Scientist: The target is a phytocyanin domain-containing protein from Lithospermum erythrorhizon: MANSAAKFMCMFLILSMSSQSLATEYLVGGSSGWSSPSVLIPWLSGKVFHLATFNCRIIVFKYLPALHTVAIVDLNSYNSCHLNVIIDLYASLTGETRITLTKTGLLHITSNIGLDCLLGLKIAIDVQV

The starting design is an 84-residue minibinder: SAARRLEQLRVLKALEDALWMAERQEDPRAFLEEVFERLKGVADDEEVLRRFKEVLEAGEDDEDLLERFKDLTDWAREYFAAQN

Backbone model:
Amino acid sequence: MANSAAKFMCMFLILSMSSQSLATEYLVGGSSGWSSPSVLIPWLSGKVFHLATFNCRIIVFKYLPALHTVAIVDLNSYNSCHLNVIIDLYASLTGETRITLTKTGLLHITSNIGLDCLLGLKIAIDVQV
Amino acid sequence: SAARRLEQLRVLKALEDALWMAERQEDPRAFLEEVFERLKGVADDEEVLRRFKEVLEAGEDDEDLLERFKDLTDWAREYFAAQN
């Protein structure tokens, strides 16, 4: 199923009905949101992330608007926090970024604002089938 | 002002996160030195930066450095509270 089709399925399910029966949302950091390593590291522990197929799979980042971003970066950028390669960048004015999990494999996600990456505002997830 | 208070909260959060991270680094000194250099580019409060520099200069080993940095974060919390 094409990447675009998965995005349409998630949008359709959310708009047309209760998405909770046909969708999984991974709310990063829980109630604390996209915040600090002391929240994110325990939150990540034990989680399994699955590819969006007929079941809508969305990772959700909540943050104060303009204080953080969501940046998908390569491994070297992620480890060094010198973000030389940014694959995708999301800067929400509402403080919410939603990303459908359309590819298997490793995603390295951080914020390109200020010292965010260096101070541990980053996660690495392995999207599985 | 609201802008000044927001900046104080951002700096305090940065110091607290830096402490949490530094406690888990193989080389806490190198990490805190990088945090200091980057914080100089974004923080306006000269007293915080001066005390941070003093922590880096005074720390004899990693344990001493981390304890002094923890004291800095505790001081900063009260310092900013006193301004409001």
């Amino acid at each position: 199923m094409a990447n675009s089709a998965a995005k349409f399925m998630c949008m359709f399910l959310i708009l047309s009905m209760s998405s909770q029966s046909l969708a999984t949302e991974y709310l990063v950091g829980g109630s604390s949101g996209w915040s600090s390593p002391s929240v994110l590291i325990p939150w990540l522990s034990g989680k399994v992330f699955h590819l969006a197929t007929f079941n809508c799979r969305i990772i959700v980042f909540k943050y104060l608007p303009a204080l953080h971003t969501v940046a998908i970066v390569d491994l070297n950028s992620y480890n060094s926090c010198h973000l030389n390669v940014i694959i995708d960048l999301y800067a929400s004015l509402t403080g919410e970024t939603r990303i459908t999990l359309t590819k298997t494999g490793l995603l390295h996600i951080t914020s390109n604002i200020g010292l965010d990456c260096l101070l541990g505002l980053k996660i690495a997830i392995d999207v599985q089938v | 002002s609201a802008a000044r208070r927001l900046e104080q909260l951002r700096v305090l959060k940065a110091l607290e996160d830096a402490l949490w991270m530094a406690e888990r680094q193989e080389d806490p000194r190198a990490f805190l030195e990088e945090v200091f250099e980057r914080l100089k580019g974004v923080a306006d409060d000269e007293e915080v930066l001066r005390r941070f520099k003093e922590v880096l200069e005074a720390g004899e080993d990693d344990e001493d450095l981390l304890e002094r940095f923890k004291d800095l974060t505790d001081w900063a919390r009260e310092y900013f509270a006193a301004q409001n």

How does it sit?

Colleague: Structures and effects on binding alike are computed here, not measured. On the binder's first helix, Lys13 hydrogen-bonds to the target's Ser35 backbone and Ser36, Asp17 bonds to Ser36, and Arg10, Trp20 and Met21 rest against mostly nonpolar surface. On its second helix, Phe31, Glu34, Val35 and Arg38 gather around the target's Leu115, Leu118 and Leu119.

Scientist: Suppose I claim that the binder substitution Arg38→Trp improves on this baseline. Agree or disagree?

Colleague: Disagree; it is predicted to bind far worse. Arg38 lies against the target's Leu115 and Leu118, but with tryptophan no reliable complex emerges. A broad, rigid ring may not fit where a flexible chain does.

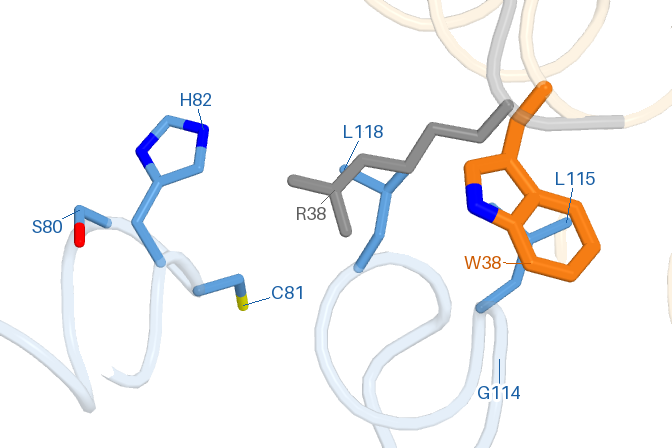
Arg38→Trp near the target's Gly114, Leu115 and Leu118, with the old side chain gray, the new one orange and target residues blue. Throughout, dashed lines are the polar contacts of just the one model drawn; the discussion ignores those that don't recur across predictions.

Scientist: Do Arg10→Lys and Glu34→Arg together favour binding or disfavour it?

Colleague: They favour it in the prediction, and become the baseline. Lys10 only grazes the target's Leu67, which Arg10 lay against. Arg34 keeps the Leu118 contact and adds hydrogen bonds to the target's His82 and Ser80 backbone, while the binder's Arg38 gains one to the Gly114 backbone. Arginine's reach and donor groups plausibly help, though this round cannot separate the substitutions.

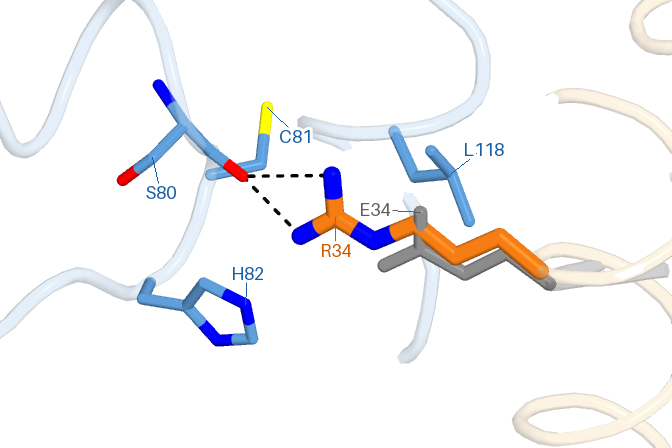
Glu34→Arg beside the target's Ser80, His82 and Leu118.

Scientist: Will Ala14→Glu with Leu39→Phe let the binder engage more strongly?

Colleague: No, about as strongly by prediction, so neither is kept. On the first helix, Glu14 meets the target's Leu119 more fully than alanine does. On the second, Phe39 touches Leu115 just as leucine does. The added bulk brings no apparent benefit.

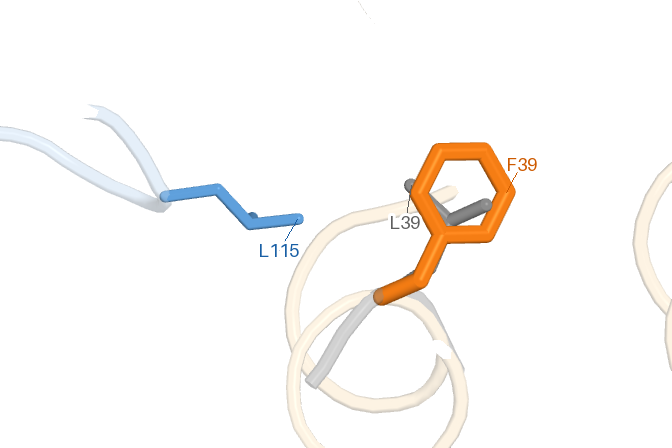
Leu39→Phe next to the target's Leu115.

Scientist: After Asp17→Glu, does it bind more or less avidly?

Colleague: Much less avidly, the prediction suggests. Asp17 bonds to the target's Ser36 and sits against Pro37, whereas the glutamate variant finds no convincing placement. The charge is unchanged, so the extra methylene probably spoils a close fit.

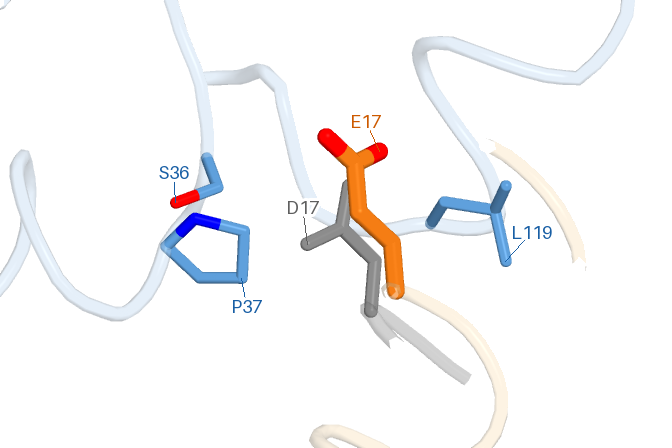
Asp17→Glu by the target's Ser36, Pro37 and Leu119.

Scientist: Would Arg38→Lys be preferred over the baseline?

Colleague: No; neither is predicted to bind better, so arginine stays. Lysine keeps contact with the target's Leu115 but gives up Leu118 and the Gly114 hydrogen bond. Those seem dispensable when a flexible, positive side chain remains.

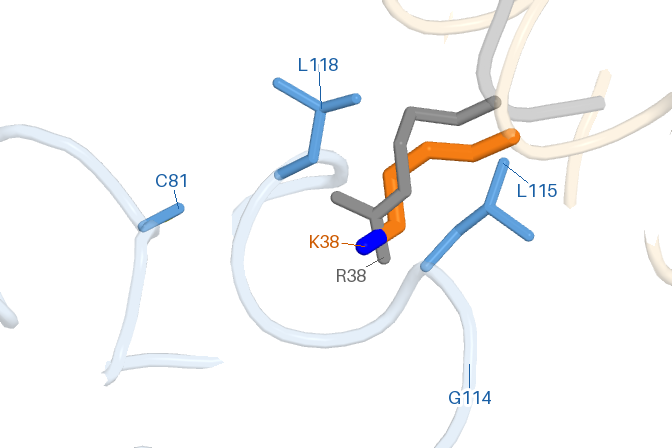
Arg38→Lys with the target's Gly114, Leu115 and Leu118.

Scientist: Say I claim Ala18→Lys plus Arg38→His makes a better binder. Do you agree?

Colleague: I disagree; predicted binding is far worse, with no dependable pose. Ala18, on the first helix, just skims the target's Leu119, so lysine may crowd it. Histidine lacks Arg38's reach and reliable charge. Either could be responsible.

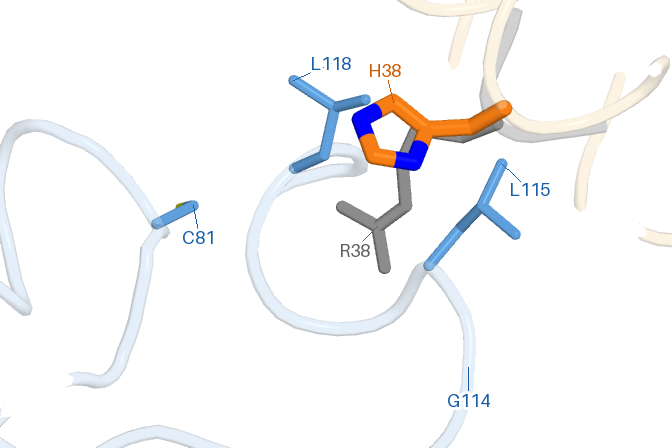
Arg38→His, laid onto the earlier design's pose, near the target's Gly114, Leu115 and Leu118.

Scientist: Is binding favoured by Asp17→Thr with Val35→Met?

Colleague: It is strongly disfavoured in the model, which cannot place the variant with confidence. Threonine removes the carboxylate that bonds to the target's Ser36, and methionine lengthens a side chain already nestled against Leu118 and Leu119. The blame cannot be divided.

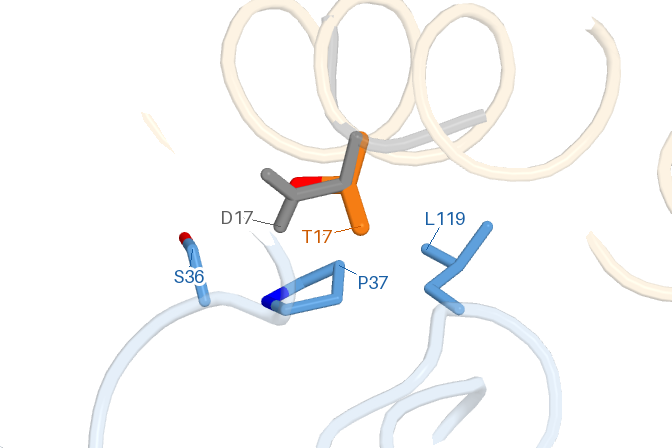
Asp17→Thr, overlaid on the earlier design's pose, by the target's Ser36 and Pro37.

Scientist: Will Trp20→His and Leu39→Arg strengthen engagement?

Colleague: No, it is expected to be far weaker, and the docking becomes uncertain. Trp20 spans the target's Pro37, Ser38 and Ile41, while Leu39 touches Leu115. Both substitutions put polar groups at largely greasy contacts, so either might hurt.

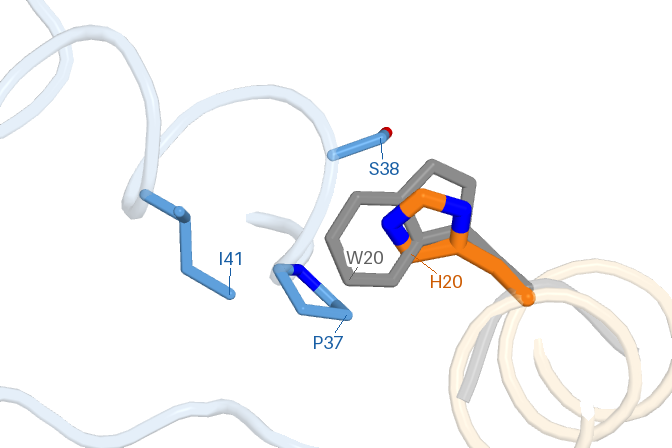
Trp20→His, placed on the earlier design's pose, facing the target's Pro37, Ser38 and Ile41.

Scientist: Does Phe31→Asp make binding more or less avid?

Colleague: Far less avid, as modelled, with no trustworthy complex. The Phe31 ring leans on the target's Leu118. Aspartate probably loses that packing, and its charge is costly to shield from water beside a leucine.

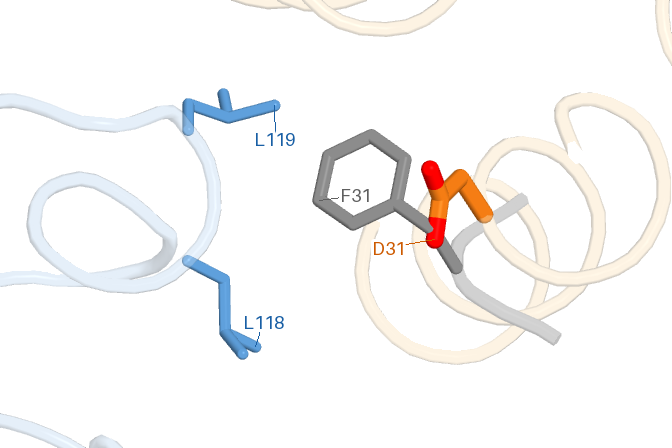
Phe31→Asp near the target's Leu118 and Leu119.

Scientist: Would you prefer Lys13→Arg to the baseline?

Colleague: No, the baseline is predicted to bind far better. Arginine loses lysine's hydrogen bonds to the target's Ser35 and Ser36 and merely brushes Leu67 and His68. The binder's Asp17 also comes away from Pro37. Positive charge alone is evidently not enough; the size of the tip may matter.

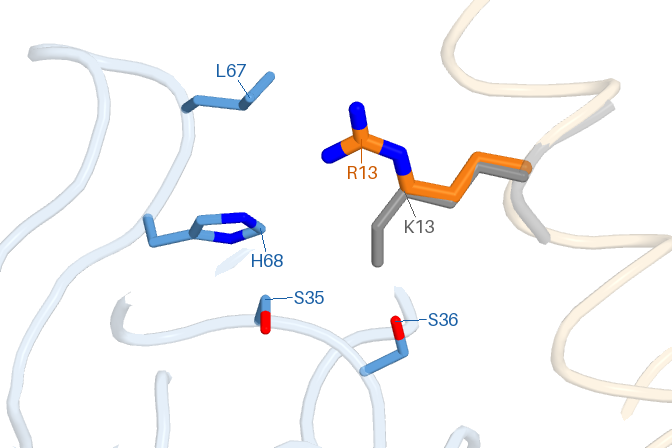
Lys13→Arg among the target's Ser35, Ser36, Leu67 and His68.

Scientist: My claim is that Arg34→Tyr binds better. Agree?

Colleague: Disagree; it is computed to be far worse. Tyrosine still touches the target's Leu118 but forfeits the Ser80 and His82 hydrogen bonds. The binder's Phe31 and Val35 lose Leu118, and its Lys13 loses the Ser36 bond while meeting His68. Arg34 may help hold the whole binder in register.

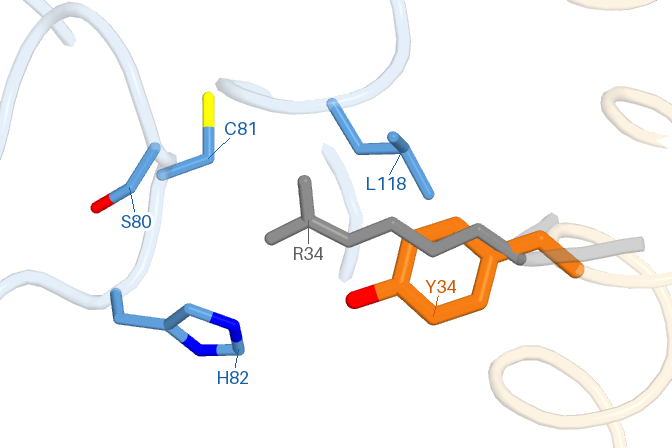
Arg34→Tyr alongside the target's Ser80, His82 and Leu118.

Scientist: Does Lys13→Gln favour or disfavour binding?

Colleague: It heavily disfavours predicted binding. Glutamine still bonds to the target's Ser36, and the binder's Asp17 settles against that serine, but the Ser35 backbone bond goes. A neutral amide seems a poor stand-in for lysine's longer, charged donor.

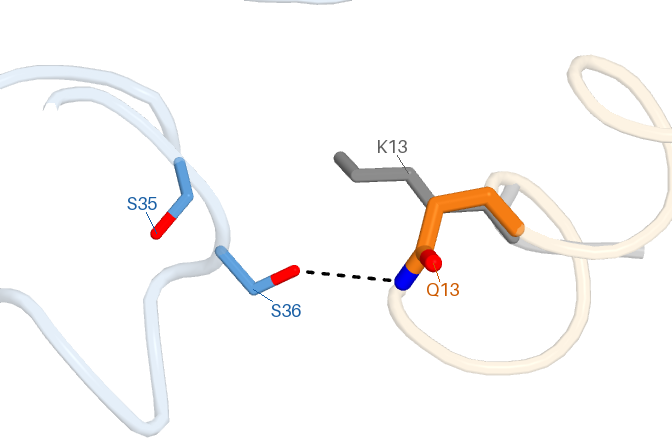
Lys13→Gln at the target's Ser35 and Ser36.

Scientist: Will the binder hold on more strongly with Trp20→Met and Val35→Ile?

Colleague: No, much less strongly by prediction, and without a well-defined pose. Methionine lacks tryptophan's flat face for the target's Pro37 and Ile41, and isoleucine adds bulk against Leu118 and Leu119. As they come together, this does not show that isoleucine alone is harmful.

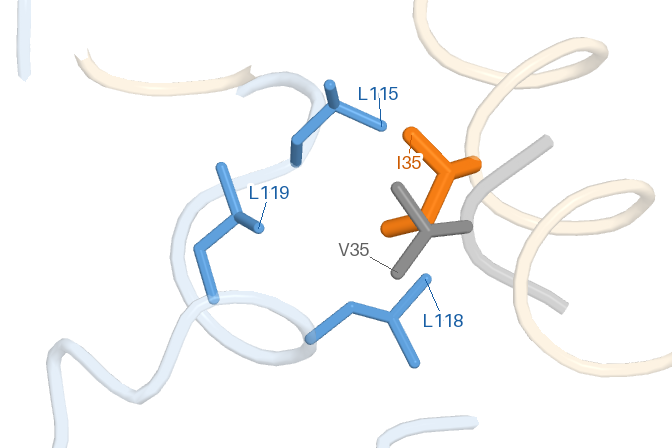
Val35→Ile near the target's Leu115, Leu118 and Leu119.

Scientist: And after Val35→Tyr alone, more avid or less?

Colleague: Far less, according to the model, which settles on no clear arrangement. Valine fits against the target's Leu118 and Leu119, and a large ring there probably holds the second helix away.

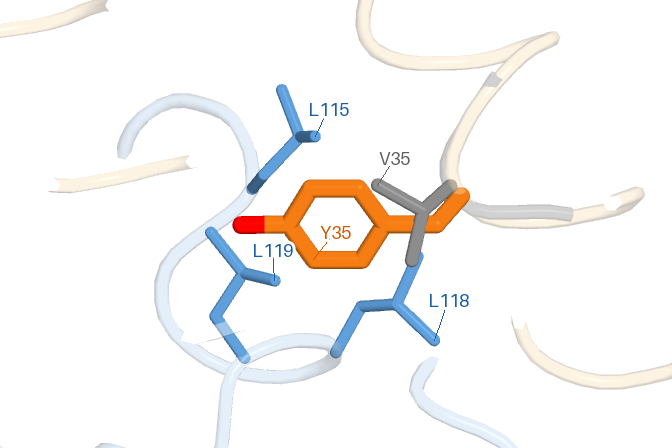
Val35→Tyr, superposed on the earlier design's pose, with the target's Leu115, Leu118 and Leu119.

Scientist: Would Lys13→Glu with Arg34→Asp be preferred?

Colleague: No, predicted binding is far better for the baseline. Glu13 bonds to the target's His68 instead of Ser35 and Ser36. Asp34 loses Ser80 and His82 and hardly reaches Leu118. The binder's Asp17 gains packing against Ser36, but its Arg38 loses the Gly114 bond and its Leu39 leaves Leu115. Carboxylates cannot donate hydrogen bonds to backbone carbonyls, which may matter at both positions.

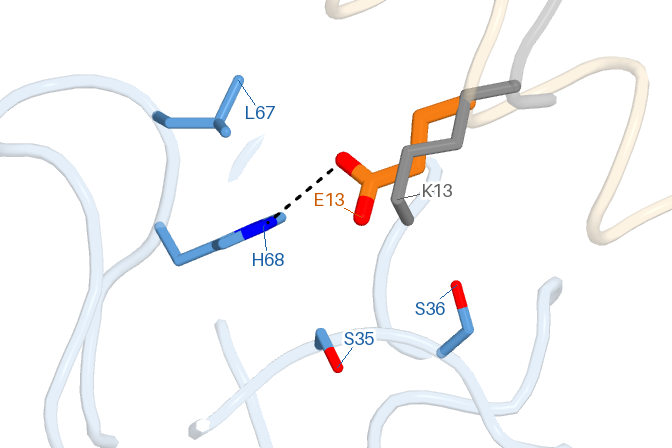
Lys13→Glu with the target's Ser35, Ser36 and His68.

Scientist: Suppose I claim Trp20→Leu is an improvement. Agree or disagree?

Colleague: Disagree; it is expected to bind far worse, and its placement is unreliable. Leucine is hydrophobic but probably too small to cover the target's Pro37, Ser38 and Ile41. That fits the earlier rounds with histidine and methionine here.

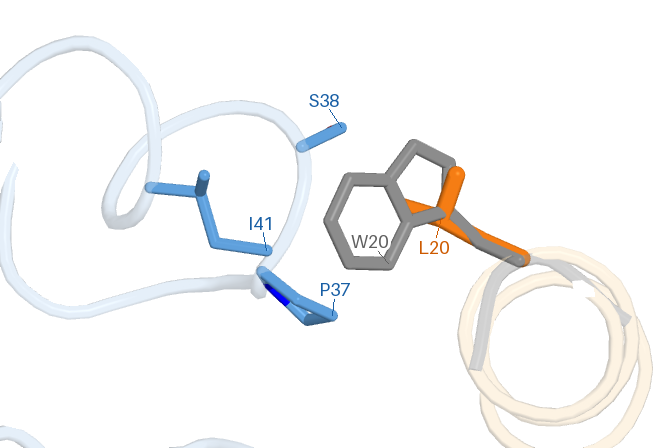
Trp20→Leu opposite the target's Pro37, Ser38 and Ile41.

Scientist: Does Asp17→Arg favour binding?

Colleague: It sharply disfavours it in the prediction, leaving no credible pose. A long, positive side chain replaces the short acceptor at the target's Ser36 and Pro37. It may crowd that spot and repel the binder's own Lys13, a helical turn away.

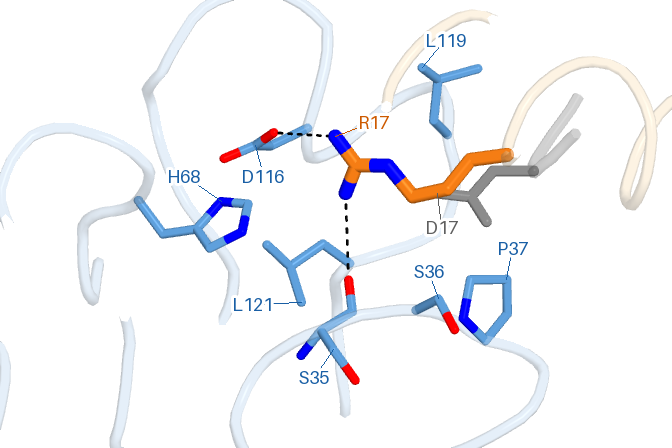
Asp17→Arg amid the target's Ser36, Pro37, Asp116 and Leu119.

Scientist: Will Phe31→Tyr let the binder engage more strongly?

Colleague: Yes, more strongly by prediction, and it becomes the baseline. The ring still rests on the target's Leu118, and the new hydroxyl hydrogen-bonds to that residue's backbone. Unlike aspartate, tyrosine adds polarity while preserving the packing, which likely explains the gain.

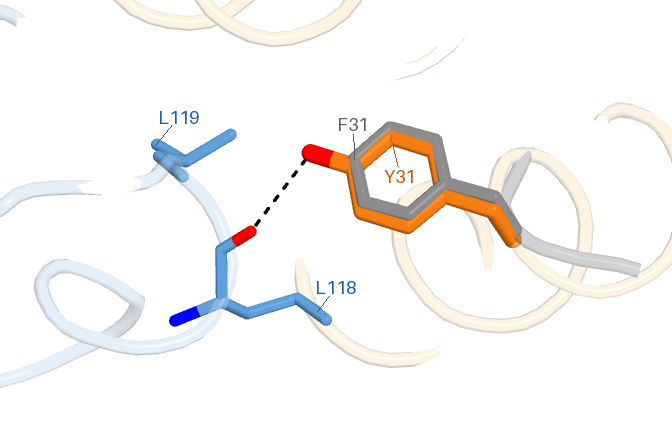
Phe31→Tyr beside the target's Leu118 and Leu119.

Scientist: After Lys13→Ile, is binding more or less avid?

Colleague: Much less avid, as computed. Isoleucine's side chain cannot hydrogen-bond and scarcely reaches the target's Ser36. The binder's Arg34 also loses its hold on His82, suggesting that the disturbance spreads across the interface.

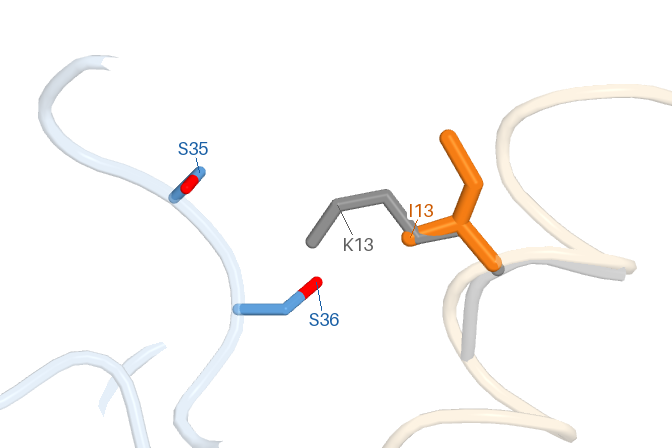
Lys13→Ile near the target's Ser35 and Ser36.

Scientist: Which design comes out best overall?

Colleague: The one carrying Arg10→Lys, Phe31→Tyr and Glu34→Arg, which is predicted to bind far better than the start and has a confidently modelled interface: SAARRLEQLKVLKALEDALWMAERQEDPRAYLERVFERLKGVADDEEVLRRFKEVLEAGEDDEDLLERFKDLTDWAREYFAAQN

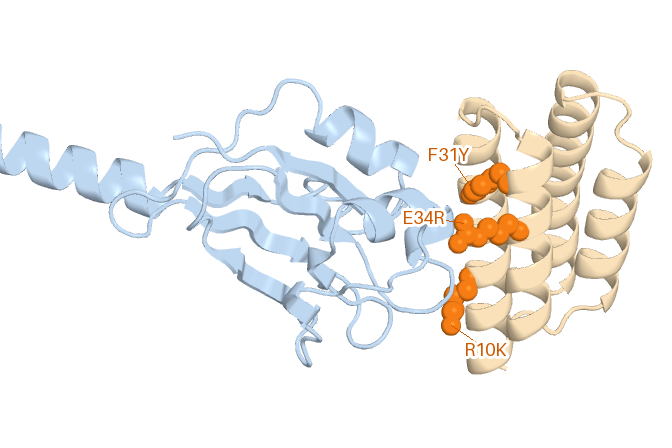
The final complex, with the target pale blue, the binder pale orange and side chains that differ from the start as orange spheres.

Scientist: So what does this target want from a binder?

Colleague: On the binder's first helix, the predictions favour Lys13 and a short Asp17 for the target's Ser35 and Ser36 loop, and a broad Trp20 over Pro37, Ser38 and Ile41. Met21 contacts Pro37, Leu119 and Gly120, but is never varied. On the second helix, they favour compact Val35 against the target's leucines, surrounded by side chains that both pack and hydrogen-bond: Tyr31 to the Leu118 backbone, and Arg34 to Ser80 and His82. Binder position 38 accepts arginine or lysine, and positions 14 and 39 show some tolerance.

They argue against large rings at 35 or 38, a smaller side chain at 20, an acid at 31 and tyrosine at 34. At 13 and 17, avoid even conservative substitutions, since matching the charge without the shape is predicted to cost a great deal.